The target is a dehydrogenase from Bacillales, possibly one domain of it: MSQLYRITRAFQENGESEASGISLEECKAYFASKPDFTYTTVFTVKGQTTMSIEGEFFMWSFGEAQIPFRHFQGDIYVSGTNKAVIPIMMEVAGDLRADVAEA

The starting binder is a nanobody: QVQLQESGGGLVQAGGSLRLSCAASGRTYRIYIMGWFRQAPGKEREFVAAIDDDGTMPYDADSVKGRFAISRDNAKNTVYLQMNSLKPEDTAVYYCAALVIVTPGGRRGLKLYWGQGTQVTVSS

The predicted pose of the binder on its target:
């Protein structure tokens, strides 16, 4: 069940409608209090080809791995390849009054 | 729409046990992940335990490891949290949560649902 997920306010049904998404400032404030997250603006993937991606990244440390939570246009994107990230996504979504959806 | 109904909360003495249940109901659904979160007064909500749809990924928070056990009955769309060796620190409202597979417009997606919560109080 490998998938890219997003934490979003745009998927909400019934009740108050969110006109805007999760702001970057809100995202920074939220993750600043979380000791397992580190903010960075460049994400580097090393393999046969090394790639670097600019963006707003909150890196979740899990053992030796770092899993990016990327803020982009009002949503937070997360790879679900490692299922251990899923409860963390649910926690973040709950705290930010958002949902988890497939991207 | 999916509705989550928690039950099994209550007052228990330290060292005691409780079993929480959360049943999912609503129109046809497949539930990918079910889990439990808790929130003590004046504290942020925290993850407790989660389990996927085939039961191969039980995952527990460090604070409850060895004391709590999550299990799931897919035929009843129900998740259980067996809480043993309870401590006053376990006092909180316990919320059930589910990631439900949905197909809006024919595309596969997930939707997060929360229960209303059930109070667990552990007296010393």
């Amino acid at each position: 069940m490998s998938q890219l997920y997003r934490i979003t306010r745009a998927f909400q049904e019934n009740g108050e409608s969110e006109a805007s998404g999760i702001s970057l400032e809100e995202c920074k404030a939220y993750f600043a209090s979380k000791p397992d997250f580190t903010y960075t603006t460049v994400f580097t993937v090393k393999g046969q080809t090394t790639m670097s991606i600019e963006g707003e990244f909150f890196m979740w440390s899990f053992g030796e791995a770092q899993i990016p939570f990327r803020h982009f246009q009002g949503d937070i994107y997360v790879s679900g390849t490692n299922k251990a990230v899923i409860p963390i996504m649910m926690e973040v979504a709950g705290d930010l009054r958002a949902d988890v959806a497939e991207a | 729409q999916v509705q989550l109904q928690e039950s099994g909360g209550g007052l228990v003495q330290a060292g005691g046990s409780l079993r929480l249940s959360c049943a999912a109901s609503g129109r046809t659904y497949r539930i990918y992940i079910m889990g439990w979160f808790r929130q003590a007064p004046g504290k942020e909500r925290e993850f407790v335990a989660a389990i996927d749809d085939d039961g191969t990924m039980p995952y527990d928070a460090d604070s409850v490891k060895g004391r709590f056990a999550i299990s799931r009955d897919n035929a009843k769309n129900t998740v259980y949290l067996q809480m043993n060796s309870l401590k006053p620190e376990d006092t909180a409202v316990y919320y059930c949560a589910a990631l439900v597979i949905v197909t809006p417009g024919g595309r596969r997606g997930l939707k997060l649902y929360w229960g209303q919560g059930t109070q667990v109080t552990v007296s010393s």

The site combines a target helix, Ile86 to Asp95, with strand residues Tyr5 and Asp99 to Glu102 and a loop carrying Phe11 to Glu13. Residues are numbered sequentially along each chain, not by an antibody scheme. All structures and binding changes here are computed, and none has been checked by measurement. Each mutant is made from, and compared with, the best design so far, called the parent.

What does Y32G + D52N + L110W do to the starting nanobody?

Result: It is predicted to weaken binding, and no reliable complex emerges. In the parent, Tyr32 of CDR1 rests on the target's Ile86, Asp52 of CDR2 forms a salt bridge with its Lys83, and Leu110 of CDR3 touches its Tyr5 and Glu102. Removing a ring, neutralizing a charge and adding bulk could each matter, and their effects cannot be separated.

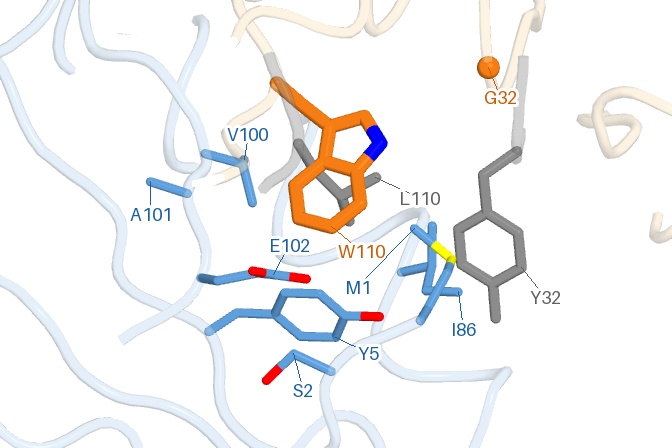
L110W and Y32G near the target's Tyr5, Ile86 and Glu102, with old side chains gray, new ones orange and target residues blue. In every panel, a dashed line is a polar contact in that particular model; the text follows the consensus of the predictions, so the two can differ.

How does Y32P + R108A compare?

Result: Predicted binding is weaker. Binder position 32 trades the target's Ile86 for Met1, although neighboring Ile33 picks up Ile86. In CDR3, Ala108 cannot keep arginine's salt bridge to the target's Glu102, and Lys111 stops packing against the target's Phe11. Either substitution could be responsible.

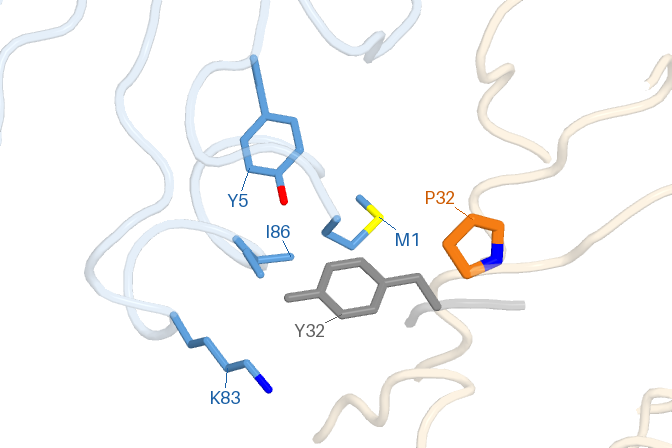
Y32P with the target's Met1 and Ile86.

What happens with I33W in CDR1?

Result: This substitution is expected to enhance affinity, and the mutant becomes the parent. Ile33 touched the target's Met90, whereas Trp33 lies against Ile86 and Pro87, where its broad ring probably covers the nonpolar helix surface better. The binder's Phe47 moves from the target's Pro87 to Glu91, and its Tyr59 gains Ile88. The improvement comes despite a lost salt bridge between binder Glu44 and target Lys34.

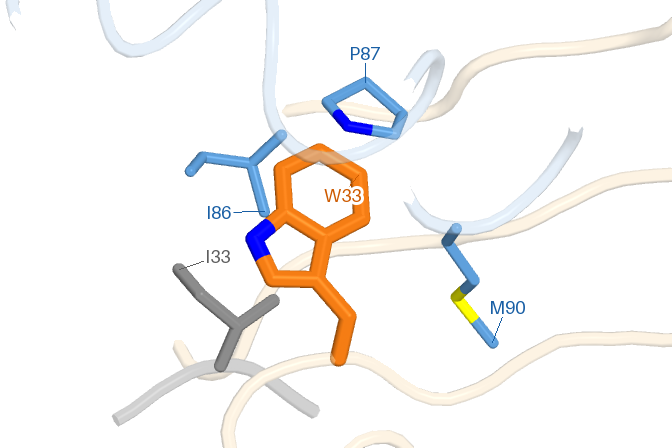
I33W with the target's Ile86, Pro87 and Met90.

What is the effect of L110W + L112V in CDR3?

Result: The pair is predicted to diminish binding sharply, leaving no dependable model of the complex. The parent's Leu110 contacts the target's Tyr5 and Val100, while Leu112 contacts Met90 and Ala93. Both also hydrogen-bond to the target through their backbones. One side chain grows as the other shrinks, so this mutant cannot show which is at fault.

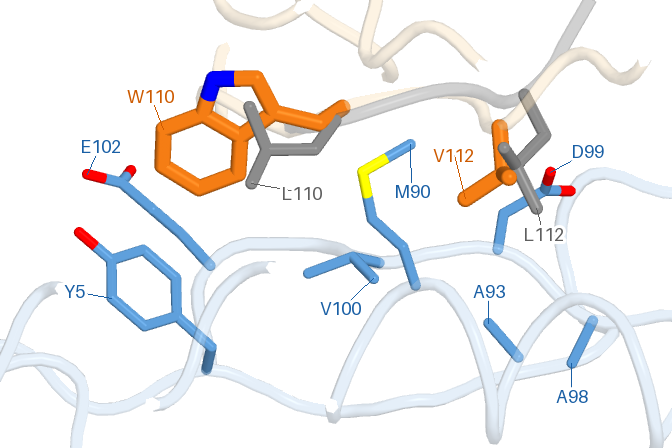
L110W and L112V near the target's Tyr5, Met90, Ala93 and Val100.

How does the parent respond to P104V + R107G + L112F, all in CDR3?

Result: Predicted binding is stronger, and all three substitutions carry forward. Val104 keeps the target's Phe11 and adds Glu13. Gly107 removes a positive charge that lay near the target's Arg6. Phe112 retains Met90, Ala93 and the backbone hydrogen bond to Asp99 on the target, and also reaches Gly94, whose lack of a side chain may leave room for a ring. Better packing and less repulsion are both plausible, so no single substitution earns the credit.

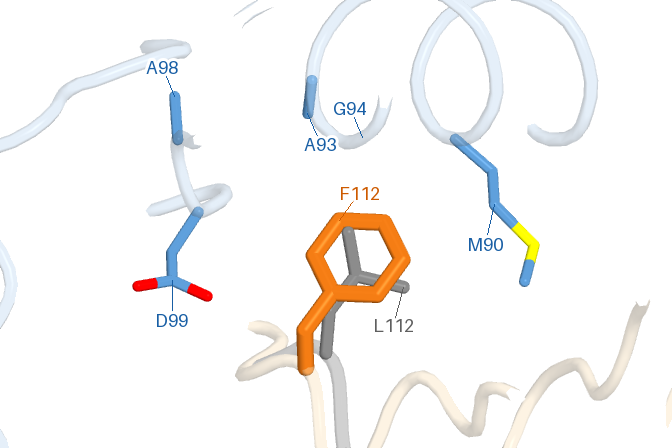
L112F with the target's Met90, Ala93, Gly94 and Asp99.

What follows from Y32E + G109D?

Result: A large loss of affinity is expected. Glu32 makes no lasting contact where tyrosine lay on the target's Ile86. In CDR3, Asp109 hydrogen-bonds to the backbone of the target's Glu102, but also brings two negative charges together. The binder's Val102 and Val104 both lose the target's Phe11, suggesting that the new bond is poor compensation for lost nonpolar packing.

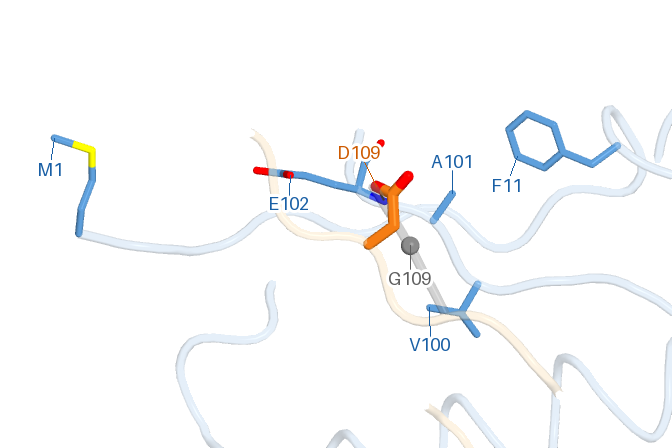
G109D with the target's Phe11 and Glu102.

What does F112I do on its own?

Result: It is predicted to weaken binding. Ile112 keeps the target's Met90 but gives up Ala93, Gly94 and the hydrogen bond to Asp99. The nanobody settles differently, with framework residues Phe37 and Arg45 also leaving the target's Gly94. Isoleucine is hydrophobic too, so its shorter shape, branched next to the backbone, is the likelier problem.

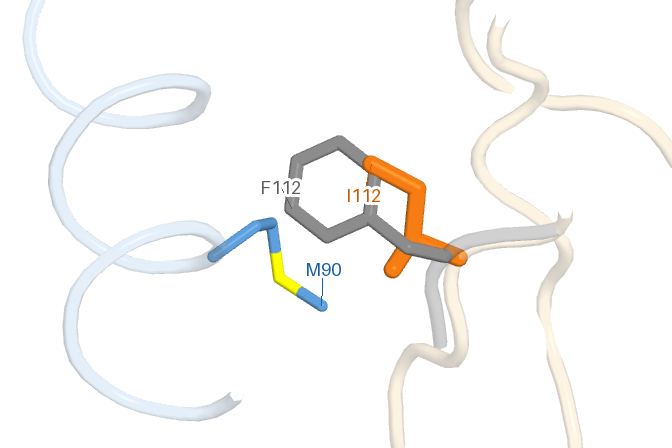
F112I with the target's Met90, the old binder laid onto the new pose.

How does the CDR3 mutant I101Q + K111D + Y113F fare?

Result: Predicted binding is far weaker, and the binder finds no convincing placement. The parent's Ile101 touches the target's Met1, and Tyr113 only grazes Glu13. Lys111 forms a salt bridge with the target's Asp99, lies against Glu13 and hydrogen-bonds to the Phe11 backbone. An aspartate among those acidic residues is the natural suspect, though it is not tested alone.

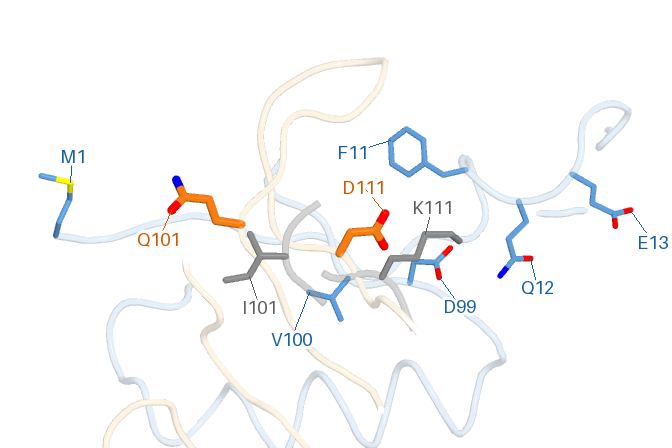
K111D and I101Q near the target's Met1, Phe11, Glu13 and Asp99.

What about V104P + G109R?

Result: This combination is expected to reduce affinity. Restoring proline at binder position 104 loses valine's contacts with the target's Phe11 and Glu13. Arg109 now lies on the target's Phe11 and Ala101, while the binder's Val102 leaves Phe11. A new salt bridge from binder Lys111 to target Glu13 is apparently not enough to compensate.

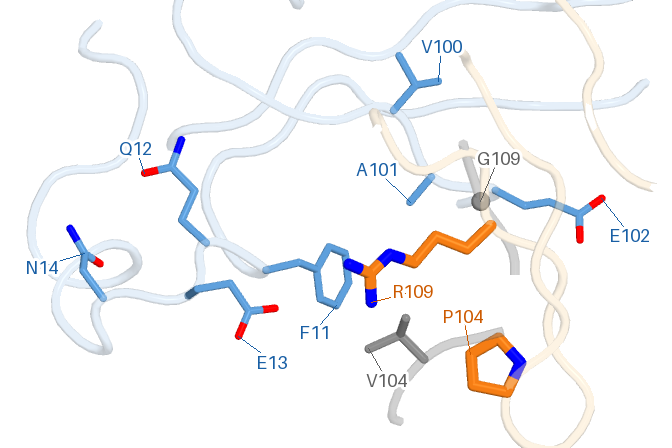
G109R and V104P with the target's Phe11, Glu13 and Ala101.

What is the outcome of Y59L in CDR2?

Result: The substitution is predicted to diminish binding greatly, and the complex can no longer be modelled with confidence. Tyr59 lies against the target's Pro87 and Ile88 and hydrogen-bonds to Glu91. Leucine is nonpolar but lacks both the flat ring and the hydroxyl, so this part of the helix probably favors a side chain offering packing and polarity together.

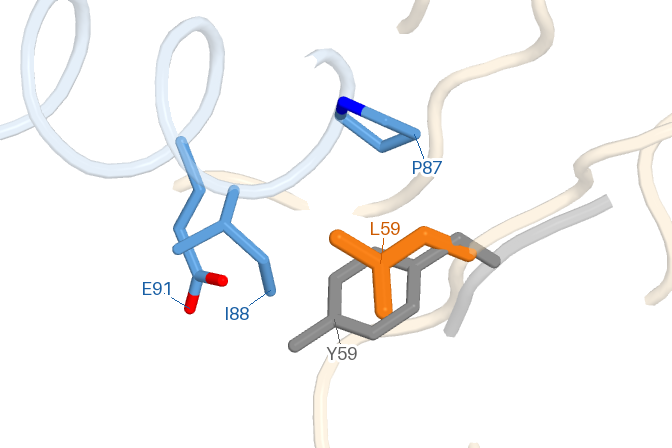
Y59L near the target's Pro87, Ile88 and Glu91.

How does G109Y affect the interface?

Result: Predicted binding is much weaker. Gly109 only brushes the target's Phe11 and the Val100 to Glu102 stretch. Tyr109 packs against Phe11 and Ala101, but the binder's Val102 and Val104 both lose Phe11. Glycine's small size or backbone freedom seems to let its neighbors reach that ring.

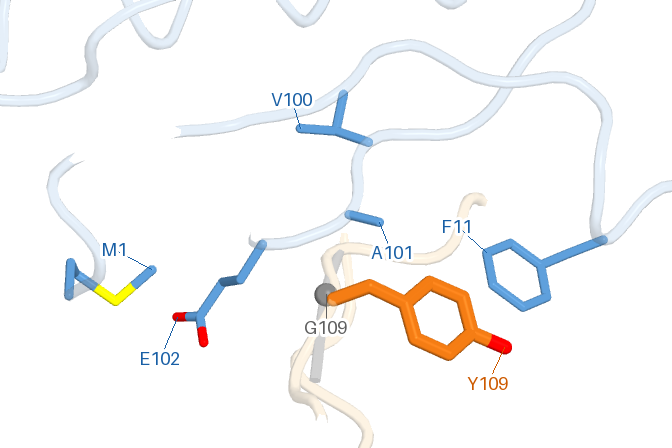
G109Y with the target's Phe11 and Ala101.

What does G107R + L110W do?

Result: It is predicted to boost binding, making this mutant the new parent. Leu110 touched the target's Met1 and Val100. Trp110 reaches Tyr5, Ile86, Met89 and Val100, spanning strand and helix while keeping the backbone hydrogen bond to Val100. Arg107, the starting residue restored, makes only glancing contact. The tryptophan is thus the likelier contributor, though it is not isolated. Its earlier losses may reflect the accompanying substitutions or the different parents.

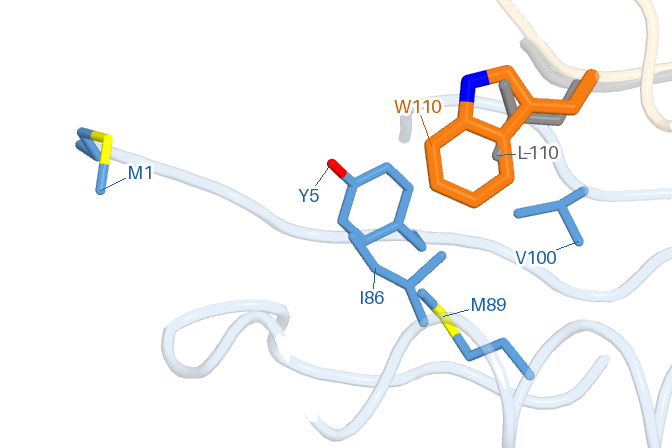
L110W with the target's Tyr5, Ile86, Met89 and Val100.

What happens when this parent receives G109R alone?

Result: The substitution is expected to reduce affinity steeply. Arg109 settles on the target's Phe11, the binder's Val102 and Val104 lose that ring, and Val104 also leaves the target's Gln12. Arginine and tyrosine differ chemically yet produce the same pattern, which points to crowding or altered loop shape.

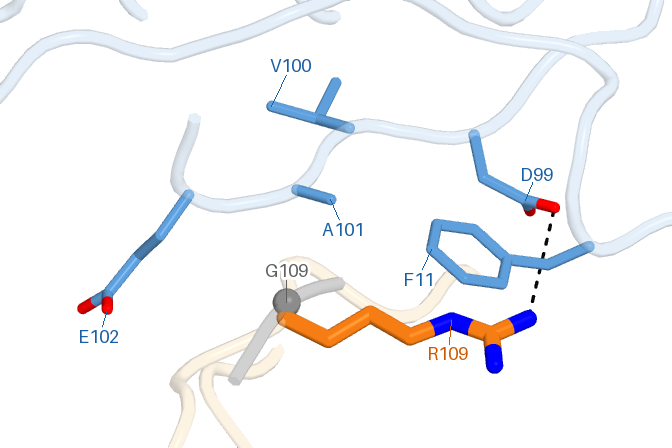
G109R with the target's Phe11 and Val100 to Glu102.

And with Y29S + G109R?

Result: Predicted binding is again far weaker. Neither tyrosine nor serine at CDR1 position 29 holds a steady contact with the target. Arg109 lies on the target's Phe11 and Ala101, and the binder's valines lose the same contacts as before. G109R is probably sufficient to explain the outcome.

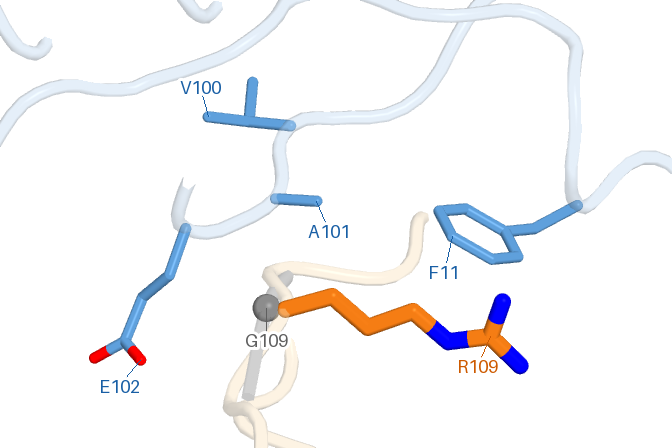
G109R with the target's Phe11 and Ala101.

How does K111R compare with the parent?

Result: Predicted binding is essentially unchanged, so the parent keeps Lys111. Arginine preserves the hydrogen bond to the target's Phe11 backbone and the packing against Asp99, while its salt bridge goes to Glu13 instead of Asp99. Either long, positive side chain appears to suit this acidic spot.

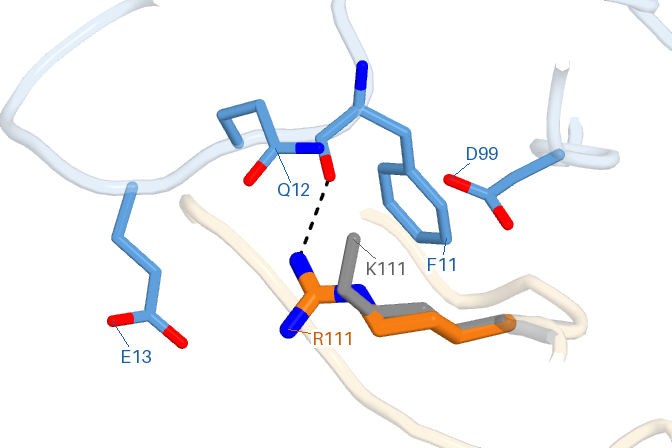
K111R with the target's Phe11, Glu13 and Asp99.

What is the effect of F112V?

Result: It is predicted to weaken binding severely, with no trustworthy bound arrangement. Valine is probably too short to replace phenylalanine across the target's Met90, Ala93 and Gly94, and it branches next to the backbone as isoleucine does. This also makes L112V a plausible cause of the loss with L110W + L112V.

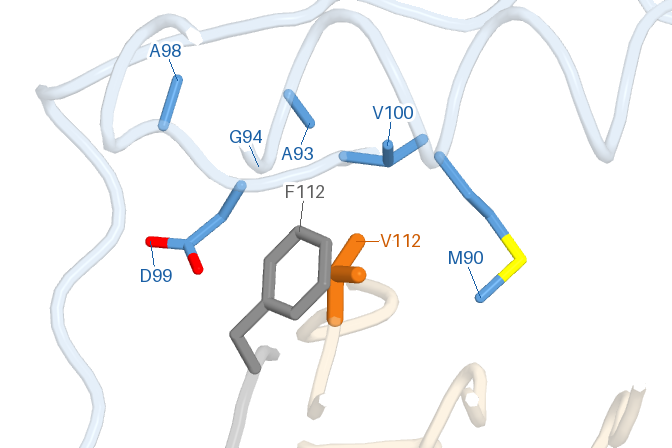
F112V near the target's Met90, Ala93 and Gly94.

What comes of V104A + G109R?

Result: Expected affinity falls a long way. Ala104 loses valine's hold on the target's Phe11, Gln12 and Glu13, while Arg109 occupies Phe11 and Ala101. The binder's Val102 leaves Phe11, and its Lys111 loses the salt bridge to the target's Asp99. A smaller side chain at 104 evidently does not make the arginine tolerable.

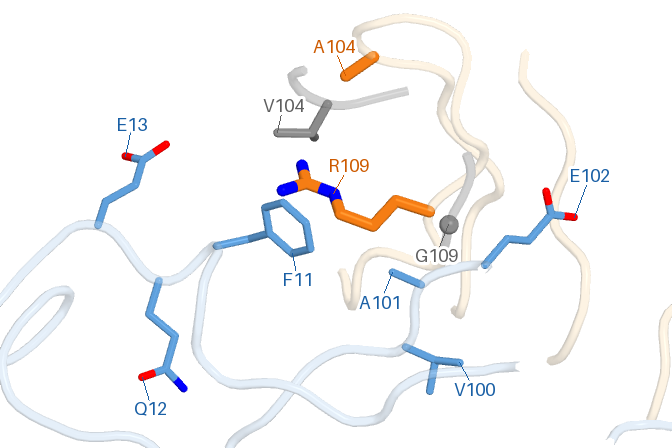
G109R and V104A with the target's Phe11, Gln12, Glu13 and Ala101.

How does G109R + F112V behave?

Result: The pair is predicted to diminish binding markedly, and no credible complex forms in the model. It replaces both the glycine beside the target's Phe11 and the ring lying on its helix. Each substitution is strongly unfavorable alone, and nothing suggests that one offsets the other.

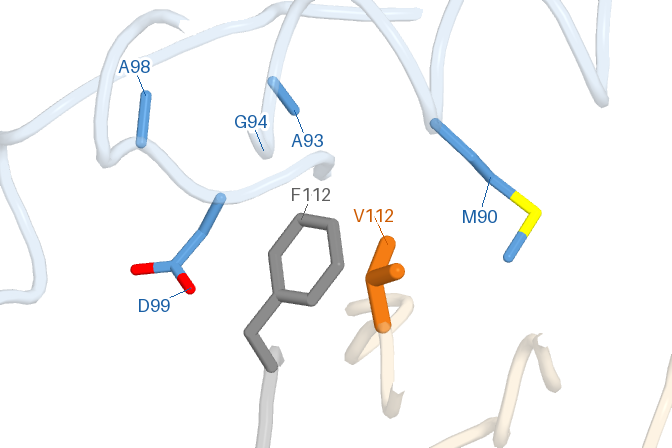
F112V near the target's Met90, Ala93 and Gly94.

What does M57E in CDR2 do?

Result: Predicted binding is much weaker, and the binder's placement becomes uncertain. Met57 has no persistent target contact in the parent, so the contacts do not explain this loss.

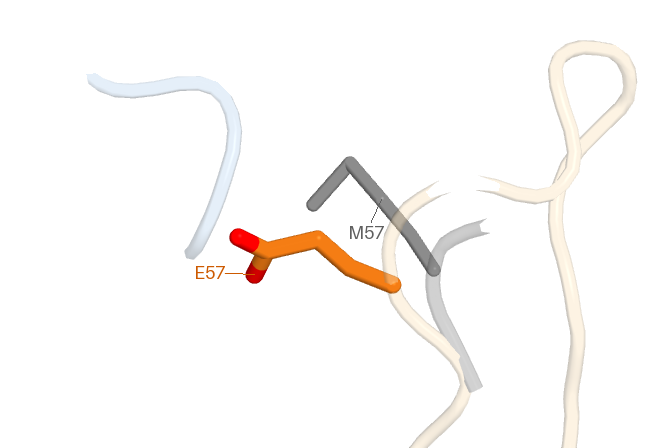
M57E laid onto the earlier design's pose, with no target residue close enough to draw.

The best design overall is the parent produced by G107R + L110W. It differs from the start by I33W + P104V + L110W + L112F and is predicted to bind far more strongly, with a confidently modelled interface.

Its sequence is: QVQLQESGGGLVQAGGSLRLSCAASGRTYRIYWMGWFRQAPGKEREFVAAIDDDGTMPYDADSVKGRFAISRDNAKNTVYLQMNSLKPEDTAVYYCAALVIVTVGGRRGWKFYWGQGTQVTVSS

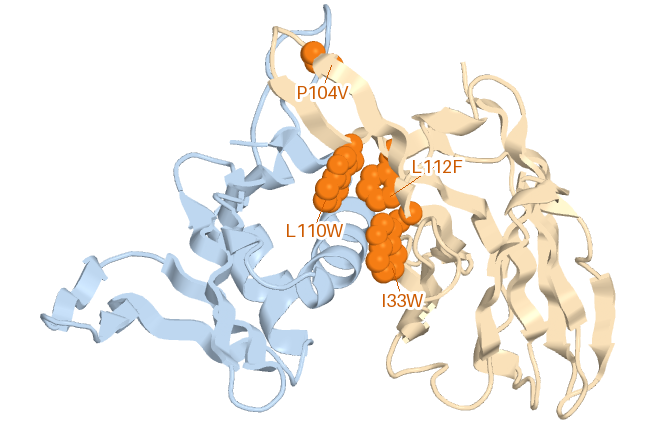
The whole final complex, with the target pale blue, the binder pale orange and side chains that differ from the start as orange spheres.

Against this target, the predictions favor aromatic side chains along the helix. These are Trp33 on the target's Ile86 and Pro87, Tyr59 on Pro87 and Ile88 with a hydrogen bond to Glu91, and Phe112 across Met90, Ala93 and Gly94. Trp110 bridges the helix to the target's Tyr5 and Val100, and Tyr32 adds cover on Ile86, although neither is tested alone.

Around the target's Phe11, they favor compact nonpolar valines at binder positions 102 and 104, with glycine at 109. Position 111 suits lysine or arginine, facing the target's Asp99 and Glu13. Backbone hydrogen bonds from binder residues 108, 110 and 112 to the target's Glu102, Val100 and Asp99 hold CDR3 along the strand.

The predictions disfavor larger residues at binder position 109, isoleucine or valine at 112, leucine at 59 and glutamate at 57. Acidic residues at 32 and 111 also look unfavorable, though they appear only in combinations. A new contact is unlikely to help if it costs the binder its existing packing on the target's Phe11 or helix.